How does a small protein hold on to a surface that is both charged and uneven? This site on a GIY-YIG catalytic domain-containing protein from Gammaproteobacteria mixed lysines and arginines with a stretch of small polar residues and a few greasy side chains. A binder had to accommodate all of them, since polar groups give up their water reluctantly.

Target sequence: MIFSKITSAKVIRDNIADAPKSGGVYKHFINKEGLKYLSGVDPTEQETADDGSTVYLLYIGLAKDIQYRLKWHLGIVNVSHSCIVHGTLSTLRLSYMSNHENINCLSEQEKLNEFLNKYVYMSYYETPDFKSIESSLISSHDLPLNIKDNKHSFVQTNKARRKEMKAAYKQLTSTSNGTKTVG

Starting sequence of the 94-residue minibinder: MVEIDIDLKGSKEKLIEIKKFIEEEFEKDAIANISDDGKTLIVELKLKDYEDILKYYYLFIKLEGDEYKVYATDSPEFIMMVETLKELIEEELS

Predicted starting complex, target first:
Amino acid sequence: MIFSKITSAKVIRDNIADAPKSGGVYKHFINKEGLKYLSGVDPTEQETADDGSTVYLLYIGLAKDIQYRLKWHLGIVNVSHSCIVHGTLSTLRLSYMSNHENINCLSEQEKLNEFLNKYVYMSYYETPDFKSIESSLISSHDLPLNIKDNKHSFVQTNKARRKEMKAAYKQLTSTSNGTKTVG
Amino acid sequence: MVEIDIDLKGSKEKLIEIKKFIEEEFEKDAIANISDDGKTLIVELKLKDYEDILKYYYLFIKLEGDEYKVYATDSPEFIMMVETLKELIEEELS
């Protein structure tokens, strides 16, 4: 199988219509500078991106529609305020935000978008066999941000941080929705 | 309605766990009920879309043998939300 060249998230975003609307698998990578922001995320597999950067493998996923799934993770699809409040936004975005040292709140969606554009890289492979291929790839790679079917040591930390960030935001929105007693 | 796959072995007991998970995630914005035969979780979600307009969305999780079939309101934004919810359920309850 031959994946597309590893291309910056910014370039993918700016050319999103070029991504296939068919099924496949996709990978997320991060460069060394971006990795400094992700507390405890220690990838062991590296590649060279199309711009010559050394990048580190973080995550592998599948999609029935690669273009739409990339949009979802990139924040191009308009996400309702209710999705943010209830933390039912992209689980990969949730993982990035929850482990990012300088993102404290789920409302900081644009700060995440800027981080992705600057530091994250993607590649994809169009295939009708995306379920079996994703399963094979997850079992054979070191994937600090994958959760399901992943034995990585970071899985429990990632899950805990996700729950903490969701709970903190729910607390904030409950306080903002309720009138506090004055005086 | 659009069918969505979920990779989770089904049982009536796990359907109750899914109901509790949804209630915790959505709080007052979800009304969730299990049918009398214990085999269908019916969820009504009151959510504001990205234009701040209140919309009603429906999610059905049906136990068929030892599998679940998930049916969702045919809205692109909601379907992606349900895909996320499904992933969270699979991560937490499998």
């Amino acid at each position: 199988m031959i994946f597309s060249k590893i291309t910056s998230a910014k370039v993918i975003r700016d050319n999103i219509a070029d991504a296939p609307k068919s099924g496949g698998v996709y990978k997320h990578f991060i460069n060394k500078e971006g990795l400094k922001y992700l507390s405890g995320v220690d990838p062991t597999e590296q590649e060279t991106a199309d711009d010559g950067s050394t990048v580190y493998l973080l995550y592998i996923g599948l999609a029935k529609d690669i273009q739409y799934r990339l949009k979802w993770h990139l924040g191009i699809v308009n996400v309702s305020h209710s999705c943010i409040v209830h933390g039912t936004l992209s689980t990969l975005r949730l993982s990035y935000m929850s482990n990012h040292e300088n993102i404290n709140c789920l409302s900081e969606q644009e700060k995440l978008n800027e981080f992705l554009n600057k530091y994250v890289y993607m590649s994809y492979y169009e295939t009708p066999d995306f379920k079996s291929i994703e399963s094979s790839l997850i079992s054979s790679h070191d994937l600090p941000l994958n959760i399901k079917d992943n034995k990585h040591s970071f899985v429990q930390t990632n899950k805990a941080r996700r729950k903490e960030m969701k709970a903190a935001y729910k607390q904030l929105t409950s306080t903002s929705n309720g009138t506090k007693t004055v005086g | 309605m659009v069918e969505i796959d979920i990779d989770l072995k089904g049982s009536k007991e796990k359907l109750i766990e899914i109901k509790k998970f949804i209630e915790e995630e959505f709080e007052k914005d979800a009304i969730a009920n299990i049918s009398d035969d214990g085999k269908t979780l019916i969820v009504e979600l009151k959510l504001k879309d990205y234009e701040d307009i209140l919309k009603y969305y429906y999610l059905f999780i049906k136990l068929e043998g030892d599998e679940y079939k998930v049916y969702a309101t045919d809205s692109p934004e909601f379907i992606m939300m349900v895909e996320t919810l499904k992933e969270l359920i699979e991560e937490e309850l499998s």

Every structure and binding outcome here came from computation, and none was measured in the lab. Each step tested a mutation in the best design so far, called the parent sequence.

## Step 1: T84R

T84, in the binder's second helix, rested against target T88 and L89 and hydrogen-bonded to the L89 backbone. When T84R was introduced, predicted binding weakened. Arginine lay against target W72 and L89 but gave up the hydrogen bond, and binder F26 lost touch with T88. The long side chain probably fitted poorly so close to the target's backbone.

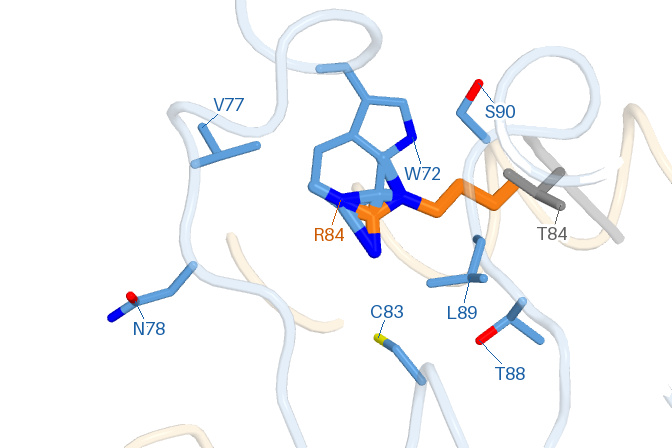
T84R near target W72, T88 and L89, with the old side chain in gray, the new one in orange and target residues in blue. In every panel, a dashed line is a polar contact in that particular model; only those that persist from model to model count as bonds in the text.

## Step 2: T84S

T84S removed a methyl group from the same threonine beside target T88 and L89. It left predicted binding about where it was. Serine kept both contacts and the backbone hydrogen bond, suggesting that the methyl was dispensable here. The parent sequence stayed unchanged.

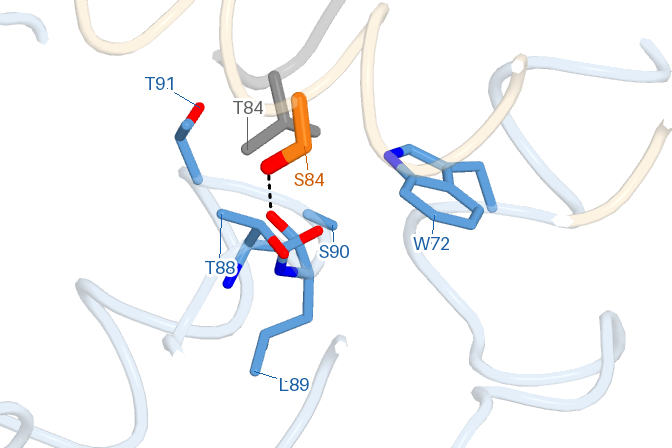
T84S with target W72, T88, L89, S90 and T91.

## Step 3: D7R

Binder loop residue D7 formed a salt bridge with target K148, though it also sat near the like-charged D149. Modeling suggested that, upon D7R, the binder lost much of its affinity. Arginine found no stable partner, and binder E92 lost its bridge to target K159. Pairing with the lysine apparently mattered more than escaping the aspartate.

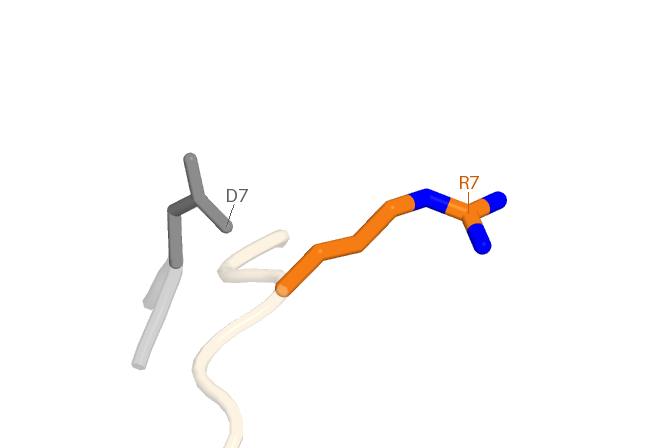
D7R, with the old binder overlaid on the new pose and no target residue near enough to draw.

## Step 4: M81H

M81, in the binder's second helix, leaned on target C83 and T88. With M81H in place, predicted binding improved. Histidine kept those contacts, reached S82 and hydrogen-bonded to T88, while binder Y50 picked up target V79. A ring that could both pack and hydrogen-bond likely suited this polar patch better than methionine. M81H was carried forward into the parent sequence.

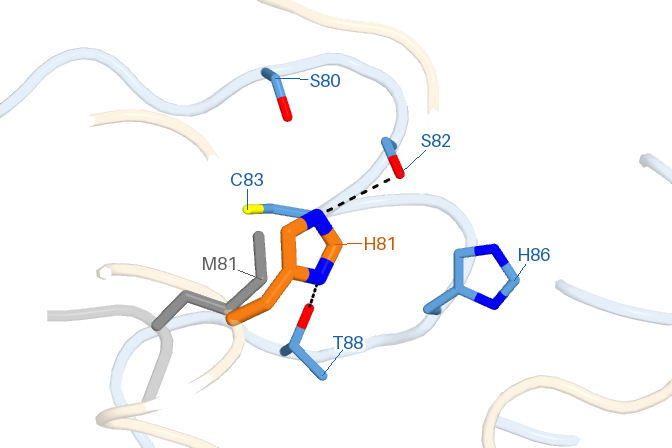
M81H with target S82, C83, H86 and T88.

## Step 5: L88V

Further along that helix, binder L88 packed against target T91. L88V shifted predicted binding sharply for the worse. Valine only grazed T91 and K166, and binder H81 no longer packed against target T88. Shorter than leucine and less comfortable in a helix, valine probably seated this segment less well.

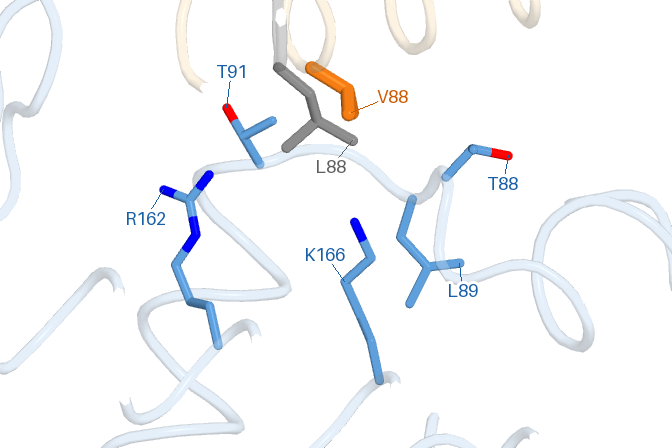
L88V with target T88, L89, T91, R162 and K166.

## Step 6: E25R

E25, in the binder's first helix, formed salt bridges with target K166 and K170 and used its backbone to hydrogen-bond with H86 and K170. Upon E25R, modeled affinity fell steeply. The binder moved, with arginine hydrogen-bonding to the backbone of target C83 and T88 instead. Those bonds apparently could not repay the loss of an acid facing lysines.

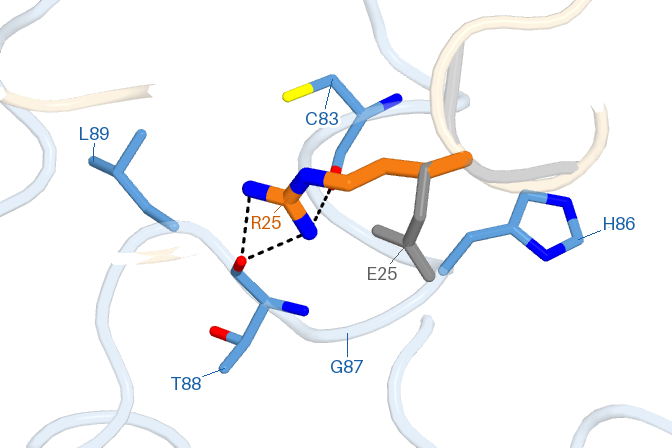
E25R with target C83, H86 and T88, the old binder overlaid on the new pose.

## Step 7: D36K

D36 sat in a binder loop with no lasting target contact. When D36K was introduced, predicted binding was essentially unchanged. Lysine found no partner either, so the charge reversal was probably too remote to matter. It was not kept.

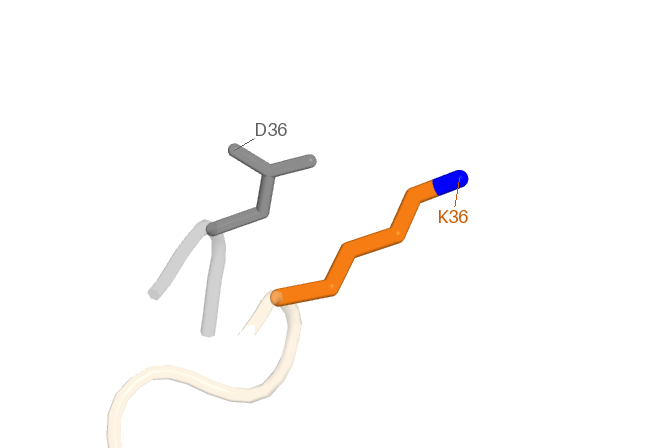
D36K, with no target residue close enough to show.

## Step 8: T84Q

In the current parent sequence, binder T84 packed against target T88 and L89 and hydrogen-bonded to their backbone. T84Q shifted predicted binding unfavorably. Yet glutamine touched more of the target, hydrogen-bonding to W72 and the backbone of L89 and S90. The contacts did not explain the loss, although the arginine result also hinted that long side chains were awkward here.

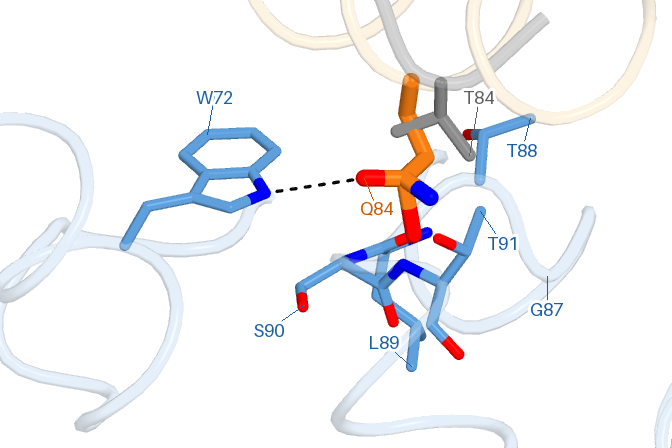
T84Q with target W72, T88, L89, S90 and T91.

## Step 9: E92P

E92, near the end of the binder's second helix, formed a salt bridge with target K159. Modeling suggested a large loss of affinity upon E92P. The bridge gave way to hydrogen bonds between K159 and the backbone of binder P92 and S94. Proline removed the charge and may also have distorted the helix end.

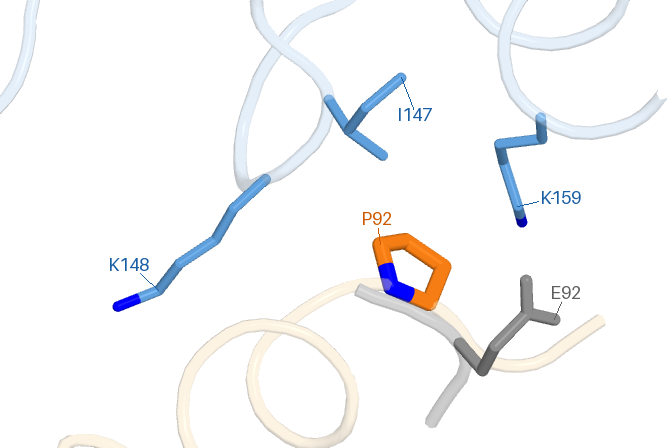
E92P with target I147, K148 and K159.

## Step 10: L47S

L47, on the binder's second strand, only brushed target S82 and H86. When L47S was introduced, predicted binding weakened. Serine still skimmed S82, but binder D29 lost its hydrogen bond to target H86, and Y50 came away from target V79 and S80. Leucine may have served mainly to hold its neighbors in position.

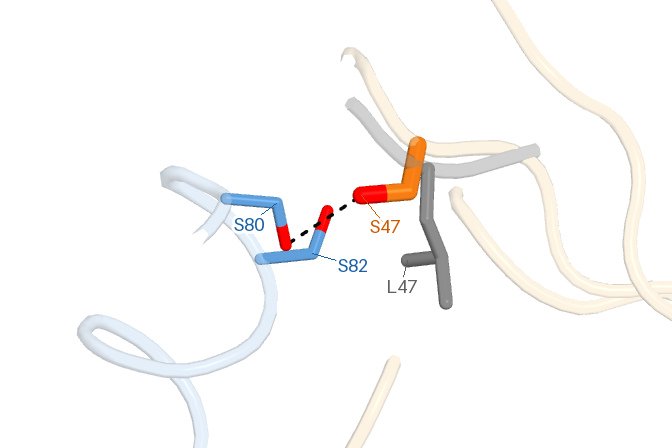
L47S with target S80 and S82, the old binder overlaid on the new pose.

## Step 11: D5N

Binder loop residue D5, initially paired with target K131, bridged to K64 in this parent sequence. D5N moved predicted binding in an unfavorable direction. Asparagine made no consistent contact, and binder T84 lost its hydrogen bond to the target L89 backbone. Because asparagine resembles aspartate in size, the missing charge was the likely cause.

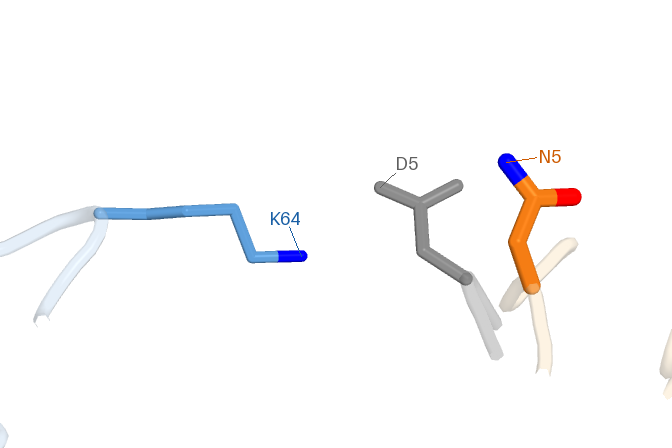
D5N with target K64.

## Step 12: H81E

Binder H81 nestled against target S82, C83 and T88, hydrogen-bonding to the last. Upon H81E, the binder lost modeled affinity. Glutamate retained only the C83 contact, and binder Y50 let go of target V79. The acid probably replaced neither the ring's packing nor its hydrogen bond, and it had no salt bridge to compensate.

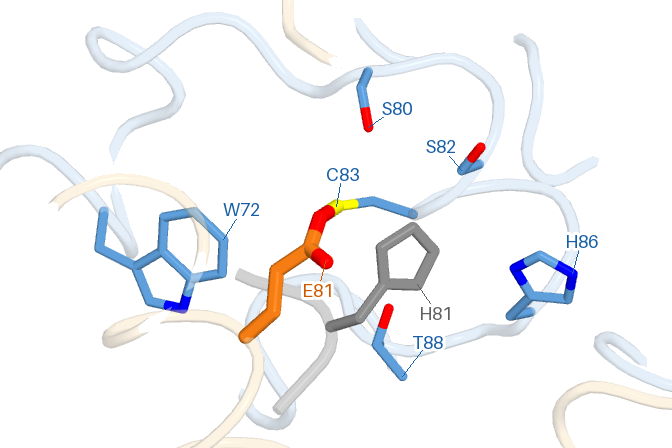
H81E with target S82, C83, H86 and T88.

## Step 13: F26L

F26, in the binder's first helix, lay against target H86 and T88. With F26L introduced, predicted binding weakened. The pose shifted: leucine kept H86 and added a backbone hydrogen bond to it but missed T88, while binder Y50 left target V79 and S80. The broad aromatic ring seemed better able to span this patch.

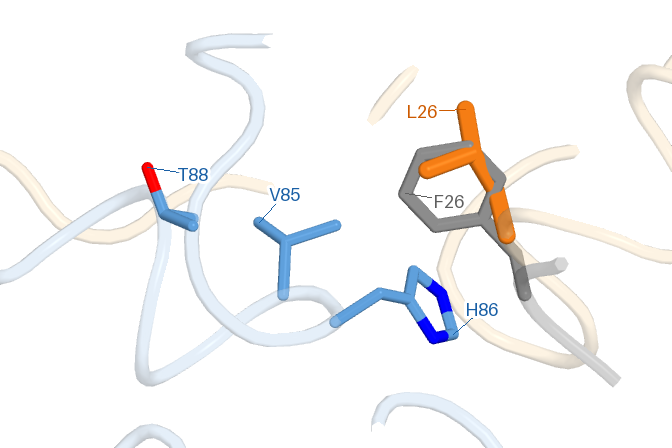
F26L with target V85, H86 and T88.

## Step 14: E91R

E91, in the binder's second helix, touched target I147 and formed a salt bridge with R162. E91R shifted predicted binding strongly for the worse. No reliable pose emerged, so the new contacts were unknown. Repulsion between the incoming arginine and R162 was a plausible explanation.

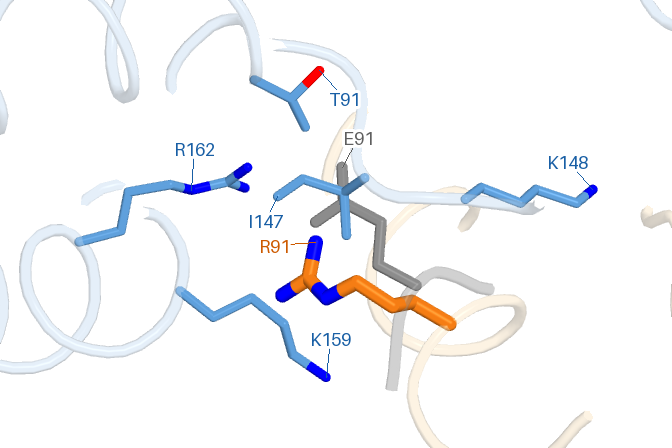
E91R with target I147, K148, K159 and R162.

## Step 15: D7W

Binder D7 still packed against target K148 and paired with its charge. Modeling suggested that, upon D7W, the binder lost affinity. Tryptophan settled against target L62 and K131 instead. That packing may explain why the penalty was milder than with arginine, but it apparently did not replace the salt bridge.

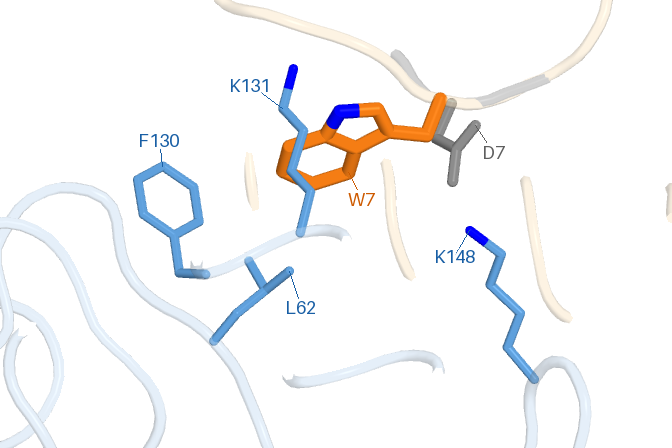
D7W with target L62, F130, K131 and K148.

## Step 16: E90D

E90, in the binder's second helix, also packed against target K148 and formed a salt bridge with it. When E90D was introduced, predicted binding weakened. Aspartate still touched the lysine but no longer bridged to it, and binder D7 lost K148 too. The charge was unchanged, so glutamate's extra reach was probably what held this cluster together.

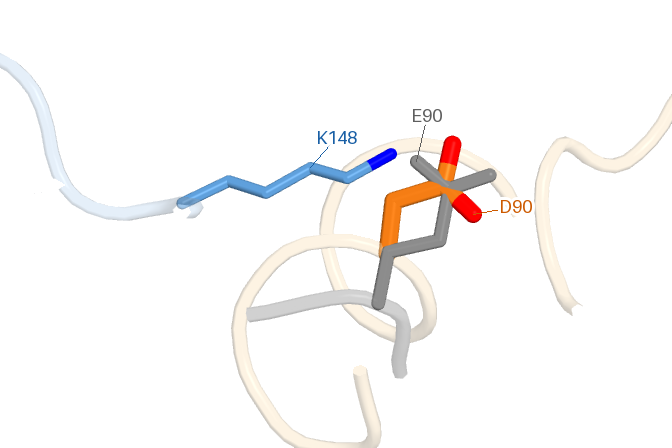
E90D with target K148.

## Step 17: F26P

F26P replaced the binder ring that rested on target H86 and T88. It lowered predicted binding substantially. The binder shifted, proline contacted target K170, and binder D29 lost its hold on H86. Beyond removing the ring, proline likely disturbed the first helix, which would account for a larger penalty than leucine's.

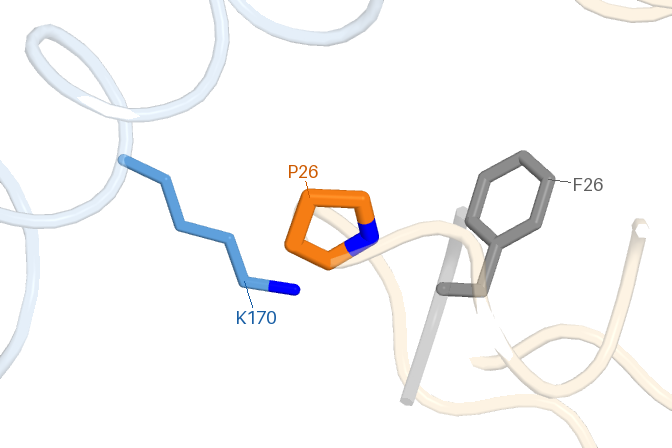
F26P with target K170, the old binder overlaid on the new pose.

## Step 18: T84S

T84S was now tested alongside H81, again trimming the binder threonine that packed against target T88 and L89 and hydrogen-bonded to their backbone. Modeling suggested a large gain in affinity. Serine kept the packing and the L89 hydrogen bond and also touched W72. Binder E87 gained contact with target W72, and E91 with target T91.

Losing the methyl may have let the helix settle more snugly. The same mutation had been neutral alongside M81, so its benefit appeared to depend on H81, though the contacts did not reveal why. T84S was kept.

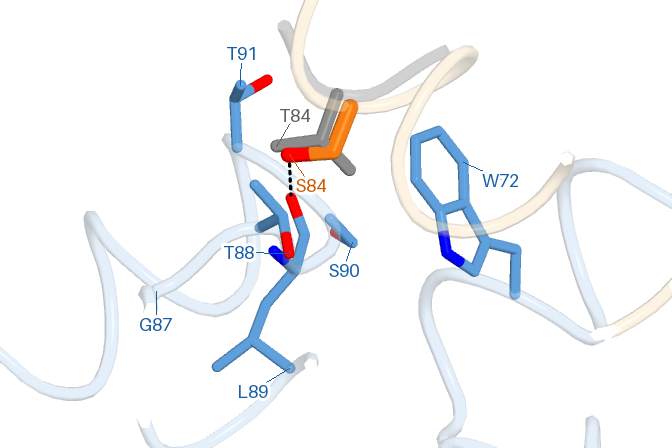
T84S with target W72, T88, L89, S90 and T91.

## What this target wants

The best design was M81H/T84S, with a confidently modeled interface and far better predicted binding than the starting design.

Final sequence: MVEIDIDLKGSKEKLIEIKKFIEEEFEKDAIANISDDGKTLIVELKLKDYEDILKYYYLFIKLEGDEYKVYATDSPEFIMHVESLKELIEEELS

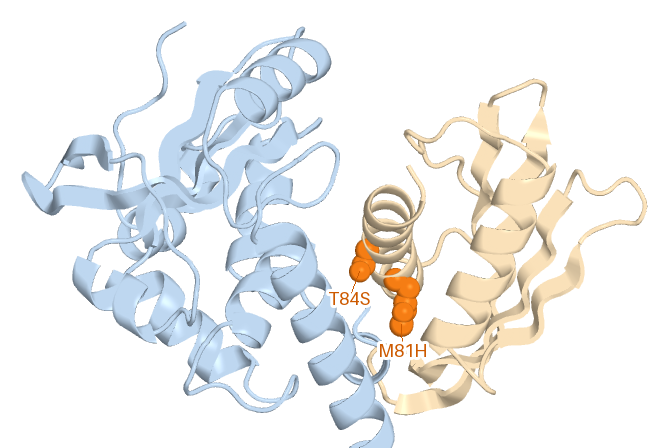
The final complex, with the target in pale blue, the binder in pale orange and the side chains changed from the start as orange spheres.

At the center, the predictions favored a close fit between the binder's second helix and the target's polar patch. Histidine at binder position 81 hydrogen-bonded to target S82 and T88, a small serine at 84 reached the L89 backbone, and leucine at 88 covered T91. Beside them, the aromatic F26 spanned target H86 and T88, and L47 seemed to support nearby contacts.

Around this center, the predictions favored acids facing the target's basic residues: binder D5 with K64, D7 and E90 with K148, E25 with K166, E91 with R162, and E92 with K159. Position 90 needed glutamate's length as well as its charge. Binder E87 paired with target R69, and D29, Y50, M80 and E83 also made contact, but none of these was tested by mutation.

The predictions argued against reversing or removing the paired charges, placing long side chains at 84 or an acid at 81, shrinking the hydrophobic residues at 26, 47 or 88, and putting proline at 26 or 92. They favored well-placed contacts over merely more contacts, and rewarded retrying a neutral mutation once its neighbor had changed.